# Side-chain changes in a minibinder against SH3 domain-binding glutamic acid-rich-like protein 3

The starting design is a four-helix minibinder of 78 residues, modelled against loops and neighbouring helices of SH3 domain-binding glutamic acid-rich-like protein 3 from Archosauria. Structures and outcomes alike are computed, with no laboratory measurement behind them.

Target sequence: MPAGRRRGCRSSLPPFFHPPSLPRCSPGRAGAGSGRDRTLSTLKVYSTSVTGSREIKSQQSEVTRILDGKNIKYELVDISQDNALREEMRAKAGNPKAIPPQIVNGDQYCGDYELFVEAVEQNTLQEFLKLA

Starting design: SSSGITAKELHEAFLKYDLNLQELLDVLEEFSAEEIEEFMKYFEENIKEIEKDDGKNAKVLRKMYDKIEELKEEVKNS

Computed backbone of the complex, before any changes:
């Protein structure tokens, strides 16, 4: 049982904006082999069905609407179902503060909403999704 | 607030970083009952907007709200 967590916080805030329960070390920084290590080409979109953020909800919907409209197959992963899925999303993004939507192809990180929209606008979505 | 983050700022962070219940509770336990009550007002106002078109999401958020209310009462009585 970790000492001090239940009674040590009197008048000072834990470093809230730092992810205290997630170390930054990502064991698999080596998983980014582009185009050569394609044991499974499975596109995943990490999302949440439980969020207070209309912005996150809107961004998730825009990603899936665009993929559906382009007939691009993907698996929708709902991180609200299991906190392990949220940790998986953060680990694959290499960012302990990562929020949905996050797009991944197998073990290769594609990007977040901002990069997705940029790829659509630049007509580079195939490269972004690691499908080329 | 006495912890360096206001109830409003915590609610904004909840939305920005998609914090889960345990992450919220860890921060809120440092708040006074009055500060928790202020956070709960922002939280509930947001739930009411969400339940207009996402009732399933809103139900889960209300369960989170109830747990936060339990913490507020615990803090008030300590």
């Amino acid at each position: 049982m970790p000492a001090g967590r239940r009674r040590g916080c009197r008048s000072s805030l834990p470093p809230f904006f730092h992810p205290p329960s997630l170390p930054r070390c990502s064991p698999g920084r080596a998983g980014a082999g582009s185009g050569r290590d394609r044991t499974l080409s499975t596109l995943k979109v990490y999302s949440t069905s439980v969020t207070g953020s209309r912005e996150i909800k809107s961004q998730q919907s825009e990603v899936t609407r665009i993929l559906d409209g382009k007939n691009i197959k993907y698996e929708l992963v709902d991180i609200s179902q299991d906190n392990a899925l949220r940790e998986e999303m953060r680990a694959k993004a290499g960012n302990p503060k990562a929020i949905p939507p996050q797009i991944v192809n197998g073990d290769q990180y594609c990007g977040d909403y901002e990069l997705f929209v940029e790829a659509v606008e630049q007509n580079t979505l195939q490269e972004f999704l690691k499908l080329a | 607030s006495s912890s360096g983050i206001t109830a409003k700022e915590l609610h904004e962070a909840f939305l920005k970083y998609d914090l889960n219940l345990q992450e919220l509770l860890d921060v809120l336990e440092e708040f006074s009952a009055e500060e928790i009550e202020e956070f709960m007002k922002y939280f509930e106002e947001n739930i009411k907007e969400i339940e207009k078109d996402d009732g399933k999401n809103a139900k889960v958020l209300r369960k989170m709200y109830d747990k936060i209310e339990e913490l507020k009462e615990e803090v008030k009585n300590s």

Binder helices 1, 3 and 4 gather around the target loop running from Val50 to Ser53. Binder Asp18, Asn20 and Glu23 meet a target helix bearing Asn83, Arg86 and Arg90, while binder Asp53 and Asp54 pair with target Arg54 and Lys57. Each candidate is made from the best design so far, the incumbent, and compared with it.

## 1. Positions 18 and 46

Grafting aspartate 18 to glutamate and asparagine 46 to histidine onto the incumbent greatly loosens its predicted grip. Binder Asp18, in a loop, hydrogen-bonds to target Thr51 and forms a salt bridge with target Arg86; binder Asn46, in helix 3, bonds to the backbone of target Gly52. Either larger replacement could disturb this geometry, but the candidate has no reliable pose to inspect.

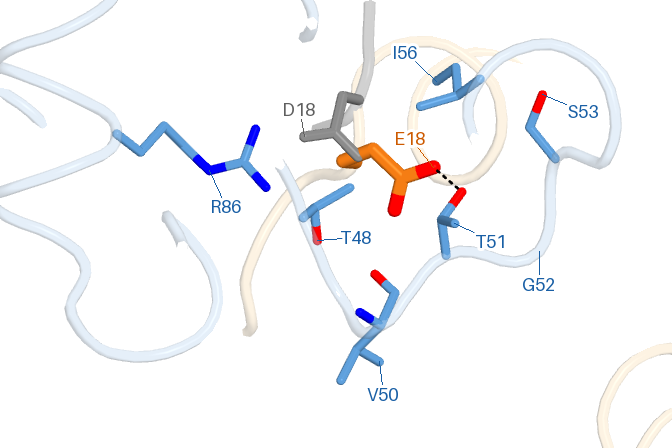
Aspartate 18 to glutamate near target Thr51 and Arg86, with the old side chain gray, the new one orange and target residues blue. These views use one predicted model apiece and draw its polar contacts as dashes; the text follows the consensus of the predictions, so the two can differ.

## 2. Positions 15 and 57

If the binder acquires leucine 15 to serine and asparagine 57 to tyrosine, the complex is expected to be much less stable. Binder Leu15, in helix 1, rests on target Gly52, and binder Asn57, in helix 4, hydrogen-bonds to the backbone of target Thr51. The new placement is uncertain; lost packing, added bulk or both may be responsible.

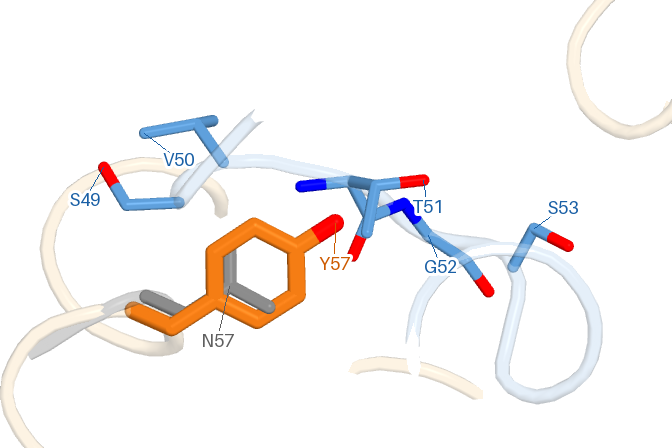
Asparagine 57 to tyrosine, laid onto the earlier pose beside target Val50 and Thr51.

## 3. Position 57

Changing asparagine 57 to tryptophan sharply weakens predicted binding. No dependable pose emerges. The bulky indole presumably cannot reproduce the small amide's hydrogen bond to the backbone of target Thr51.

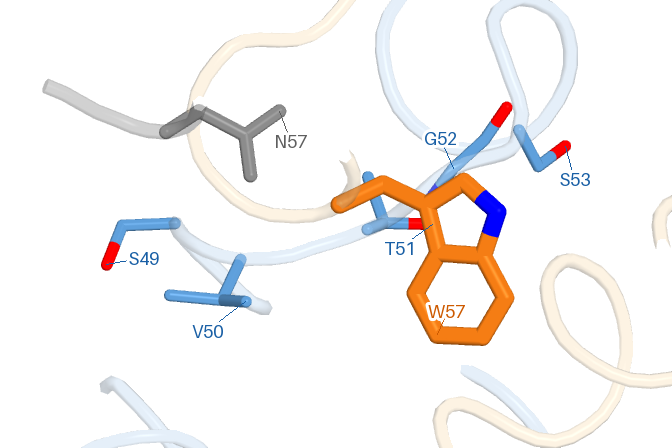
Asparagine 57 to tryptophan, overlaid on the earlier pose near target Val50, Thr51 and Gly52.

## 4. Positions 13 and 32

As a result of alanine 13 to tyrosine and serine 32 to threonine, predicted affinity increases. Binder Ala13, in helix 1, lies against target Phe16 and Phe17, whereas the tyrosine only grazes target Lys97. Binder loop position 32 has no persistent contact either way, and binder Glu49 loses a backbone hydrogen bond with target Arg54. These contacts do not explain the gain. Both changes are carried forward.

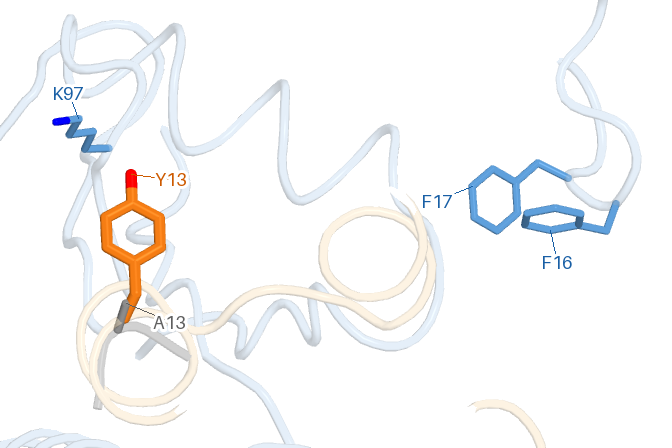
Alanine 13 to tyrosine, with target Phe16, Phe17 and Lys97.

## 5. Positions 15 and 57

The computed effect of leucine 15 to proline with asparagine 57 to phenylalanine is strongly unfavorable. The binder cannot be placed with confidence. Proline may distort helix 1 where it meets target Gly52, and a phenyl ring cannot replace the hydrogen bond to target Thr51.

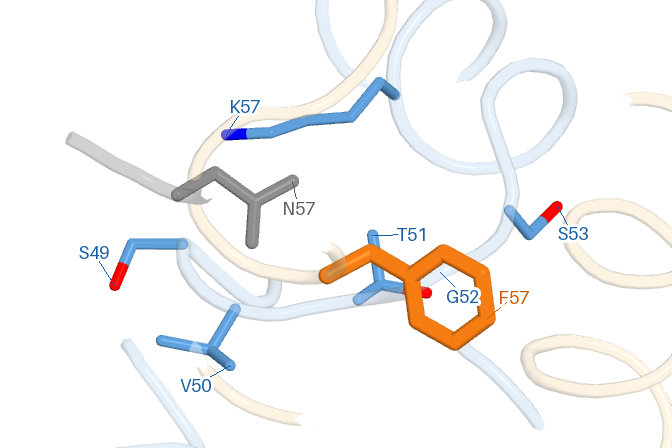
Asparagine 57 to phenylalanine, set on the earlier pose near target Val50, Thr51 and Lys57.

## 6. Position 15

Introducing leucine 15 to valine improves the incumbent's modelled grip. The leucine contacts target Gly52, while the valine lies against both Gly52 and Ser53 of the target. A shorter, branched hydrophobic side chain appears to fit this loop more closely. This candidate becomes the incumbent.

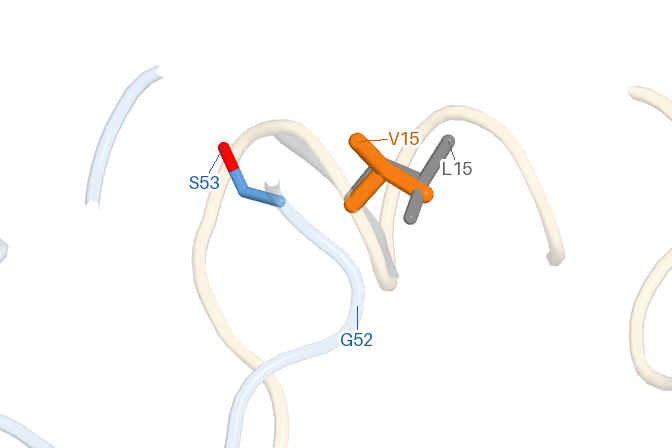
Leucine 15 to valine beside target Gly52 and Ser53, with the old binder laid onto the new pose.

## 7. Positions 17 and 57

With tyrosine 17 to asparagine and asparagine 57 to leucine, the complex is predicted to be far less stable. Binder Tyr17, in helix 1, leans on target Lys97, and shortening it may forfeit that contact. Leucine approximates the size of binder Asn57 but lacks the amide that bonds to target Thr51. Either loss could matter, and the pose is unresolved.

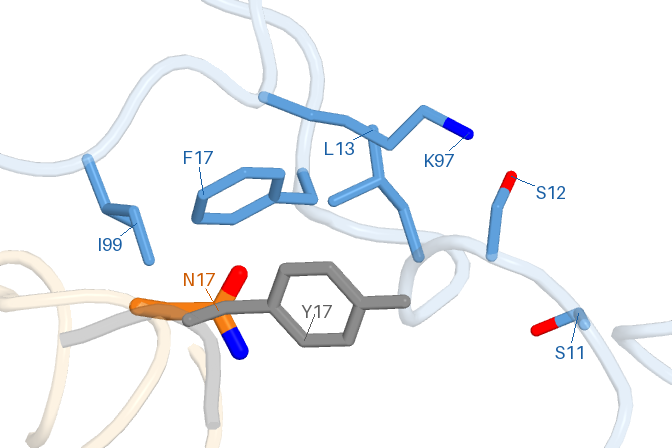
Tyrosine 17 to asparagine, overlaid on the earlier pose near target Phe17, Lys97 and Ile99.

## 8. Position 54

Changing aspartate 54 to tyrosine greatly weakens computed binding. This binder loop residue forms a salt bridge with target Lys57, which a neutral ring cannot maintain. With no trustworthy pose, lost charge and added bulk both remain plausible causes.

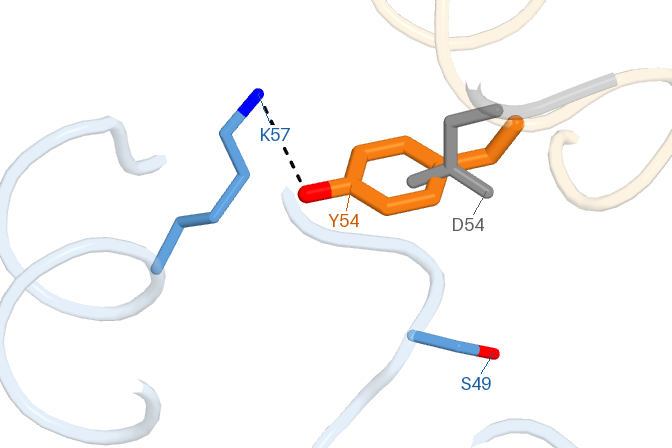
Aspartate 54 to tyrosine, with target Ser49 and Lys57.

## 9. Positions 13 and 23

Following tyrosine 13 to valine and glutamate 23 to serine, predicted affinity falls steeply. Binder Tyr13 has no lasting contact in the incumbent, whereas binder Glu23, in helix 2, pairs with target Arg90. Losing that salt bridge may contribute, although the new pose is uncertain and neither change is tested alone.

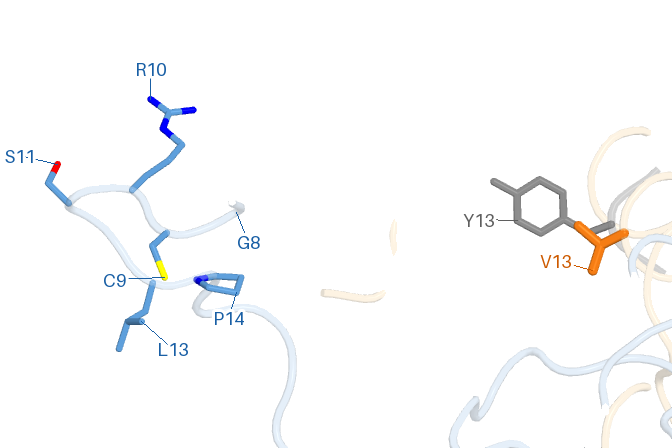
Tyrosine 13 to valine, with target Arg10, Leu13 and Pro14.

## 10. Position 15

In the valine 15 to serine variant, modelled recognition of the target is much poorer. Packing against target Gly52 and Ser53 gives way to a backbone hydrogen bond with Ser53. The binder shifts, and its Asp18 leaves target Thr51 and Ile56 while gaining contact with target Arg90 and Ile99. Valine's nonpolar bulk may therefore help hold neighbouring contacts in register.

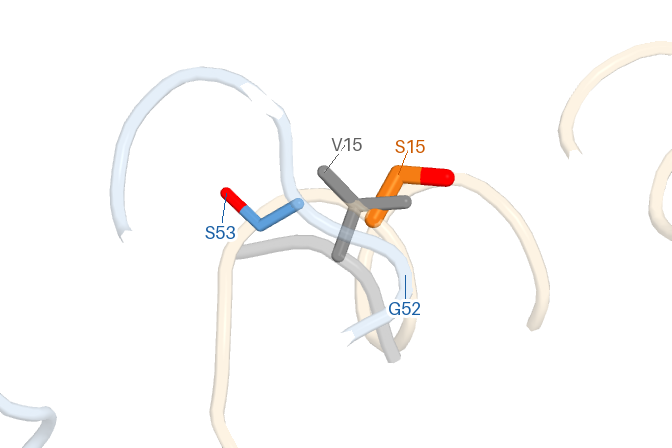
Valine 15 to serine beside target Gly52 and Ser53, with the old binder laid onto the new pose.

## 11. Position 18

Grafting aspartate 18 to threonine onto the incumbent leaves its predicted grip about the same. The aspartate engages target Thr51, Ile56 and Arg86, while threonine only brushes these and nearby residues. In the shifted pose, binder Glu23 moves its salt bridge from target Arg90 to Arg86, and binder Tyr17 gains a backbone hydrogen bond with target Arg90. This rearrangement may compensate for the missing carboxylate. The incumbent keeps aspartate.

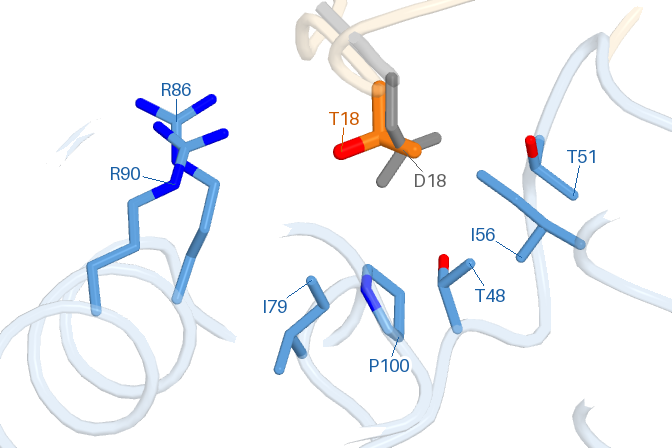
Aspartate 18 to threonine among target Thr51, Ile56, Arg86 and Arg90.

## 12. Position 50

If the binder acquires isoleucine 50 to glutamine, the complex is expected to be much less stable. Binder Ile50, in helix 3, sits against target Gly52; glutamine instead hydrogen-bonds to target Lys57. The pose moves and adds contacts, including a salt bridge from binder Asp53 to that lysine, but these apparently cannot replace the isoleucine's nonpolar packing.

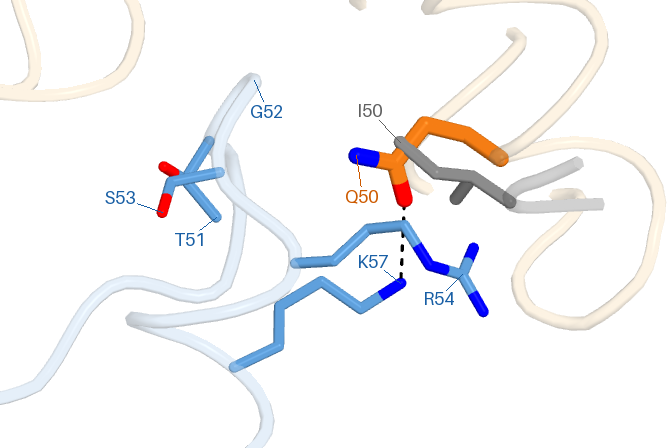
Isoleucine 50 to glutamine, with target Gly52, Arg54 and Lys57.

## 13. Positions 18 and 27

Together, aspartate 18 to lysine and valine 27 to tryptophan severely weaken predicted binding. No reliable pose results. Lysine would put a positive charge beside target Arg86, suggesting repulsion. Binder Val27, in helix 2, has no consistent target contact in the incumbent, but a large ring there could also interfere.

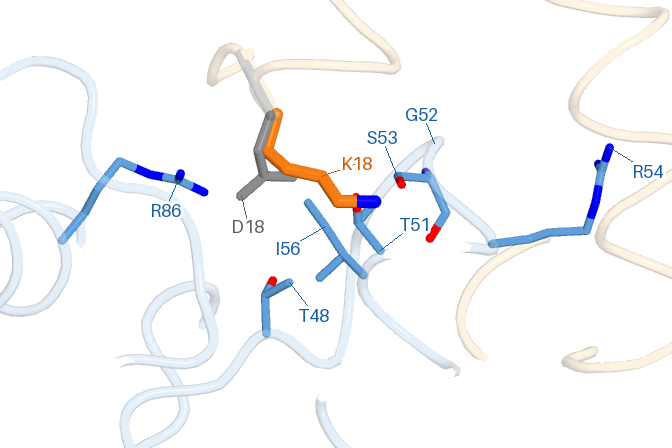
Aspartate 18 to lysine, laid onto the earlier pose near target Thr51, Ile56 and Arg86.

## 14. Positions 18 and 23

As a result of aspartate 18 to isoleucine and glutamate 23 to alanine, computed affinity drops sharply. The acidic partners of target Arg86 and Arg90 are both removed, and the placement becomes uncertain. Unlike candidate 11, this binder has no Glu23 to take over at target Arg86, which may explain the difference.

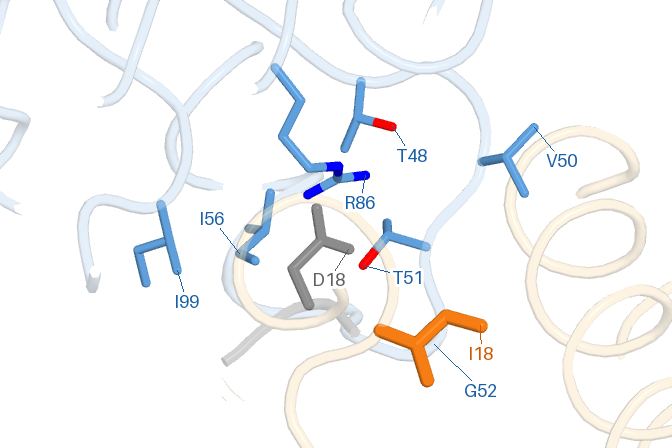
Aspartate 18 to isoleucine, set on the earlier pose near target Ile56, Arg86 and Ile99.

## 15. Positions 20 and 57

The predicted effect of asparagine 20 to serine with asparagine 57 to tryptophan is strongly unfavorable. The binder's loop residue Asn20 hydrogen-bonds to target Asn83, and its Asn57 to target Thr51; the replacements yield no dependable pose. Since this tryptophan alone is very damaging in candidate 3, little can be inferred about the serine.

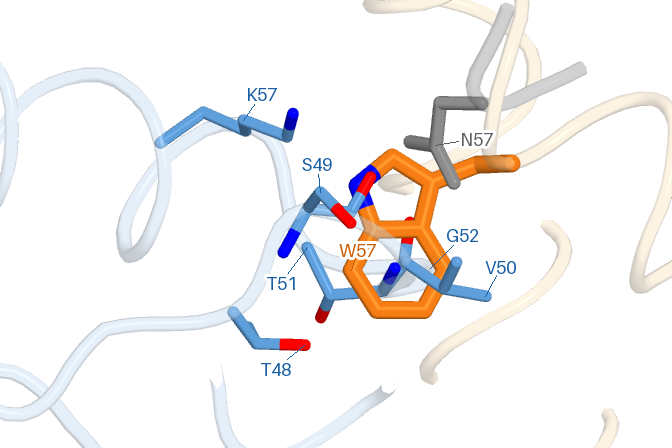
Asparagine 57 to tryptophan, overlaid on the earlier pose beside target Val50, Thr51 and Lys57.

## 16. Position 49

In the glutamate 49 to aspartate variant, predicted recognition is far poorer. Binder Glu49, in helix 3, only skims target Arg54, and the variant cannot be reliably placed, so the contacts offer little explanation. Aspartate keeps the charge, but its lower helix propensity might unsettle the helix.

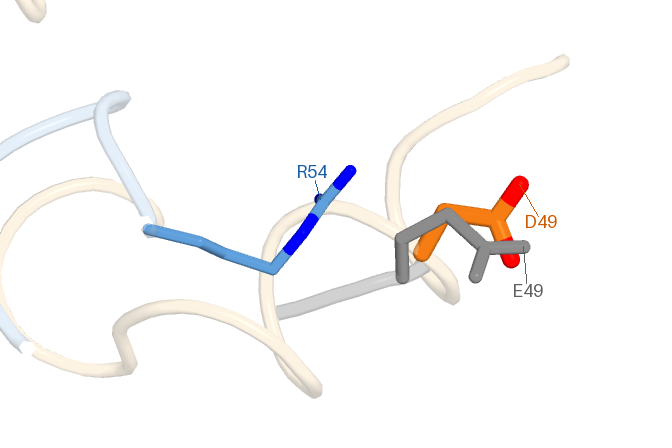
Glutamate 49 to aspartate, laid onto the earlier pose near target Arg54.

## 17. Positions 13 and 15

Introducing tyrosine 13 to glutamine and valine 15 to alanine greatly loosens the incumbent's modelled grip. Binder Gln13 gains contact with target Phe16, while binder Ala15 trades the valine's packing for a backbone hydrogen bond with target Ser53. The pose shifts and binder Asp18 changes partners as in candidate 10. The resemblance suggests a cost to losing valine, although the glutamine may contribute.

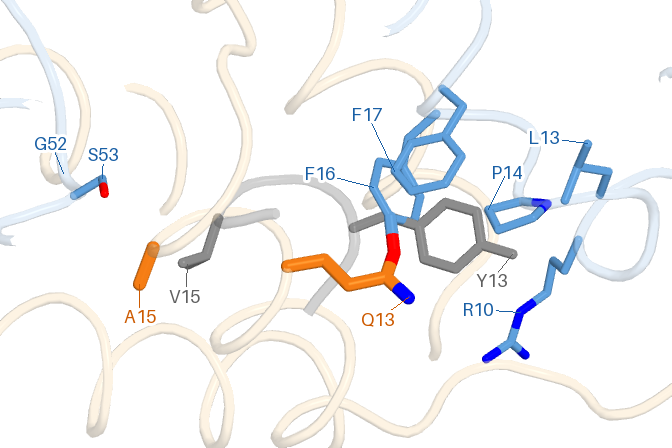
Tyrosine 13 to glutamine and valine 15 to alanine, with target Phe16, Gly52 and Ser53.

## 18. Positions 14 and 60

With phenylalanine 14 to tyrosine and valine 60 to glycine, the complex is predicted to be more stable. Binder Tyr14, in helix 1, keeps the ring's contact with target Gly52 and adds a hydrogen bond to its backbone. Binder Gly60, in helix 4, gives up most of the valine's contact with target Val50. The new bond is a plausible contributor, but the changes are not separated. Both are retained.

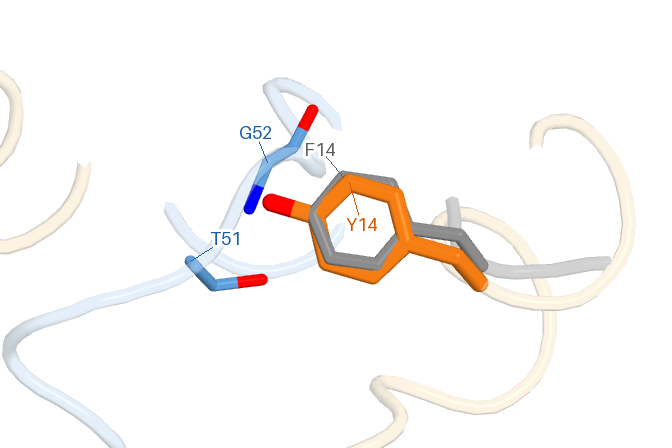
Phenylalanine 14 to tyrosine, with target Thr51 and Gly52.

## The resulting design

Candidate 18 is the best overall, with predicted binding far better than that of the start. It carries alanine 13 to tyrosine, phenylalanine 14 to tyrosine, leucine 15 to valine, serine 32 to threonine and valine 60 to glycine.

Final design: SSSGITAKELHEYYVKYDLNLQELLDVLEEFTAEEIEEFMKYFEENIKEIEKDDGKNAKGLRKMYDKIEELKEEVKNS

In its confidently modelled interface, binder Leu10, Tyr13, Leu19 and Val27 cluster around target Phe16, and binder Leu61 rests on target Val50 and Thr51. Binder Glu23 pairs with target Arg90 despite lying near the like charge of target Glu87.

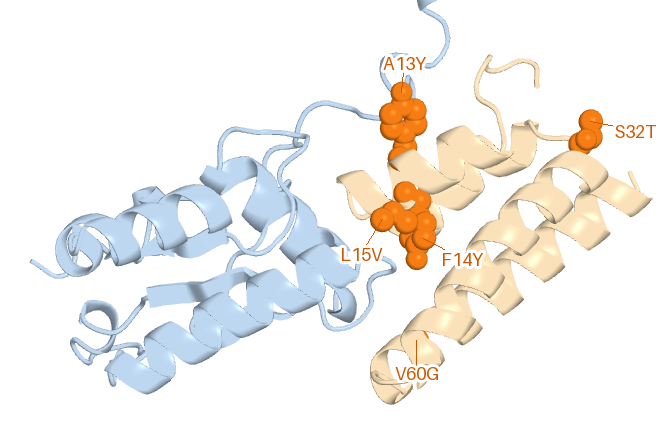
The final complex, with the target pale blue, the binder pale orange and side chains that differ from the start as orange spheres.

## What the predictions favor

Around the target loop from Val50 to Ser53, the predictions favor close nonpolar packing combined with hydrogen bonds to the backbone. On the binder, this means valine at 15, isoleucine at 50 and asparagine at 57. Binder Tyr14 and Asn46 follow the same pattern, although they are varied only alongside other changes. Nonpolar and aromatic side chains cover target Phe16, with their individual contributions unresolved.

The target's basic residues favor acidic partners: binder Asp54 for target Lys57, and binder Asp18 and Glu23 for target Arg86 and Arg90. Threonine is tolerated at binder position 18 with Glu23 present.

On the binder, the predictions argue against removing both of those acids, and against serine at 15, glutamine at 50, tyrosine at 54 or aspartate at 49. Aromatic or hydrophobic residues at 57 are also best avoided, though only tryptophan is tested alone.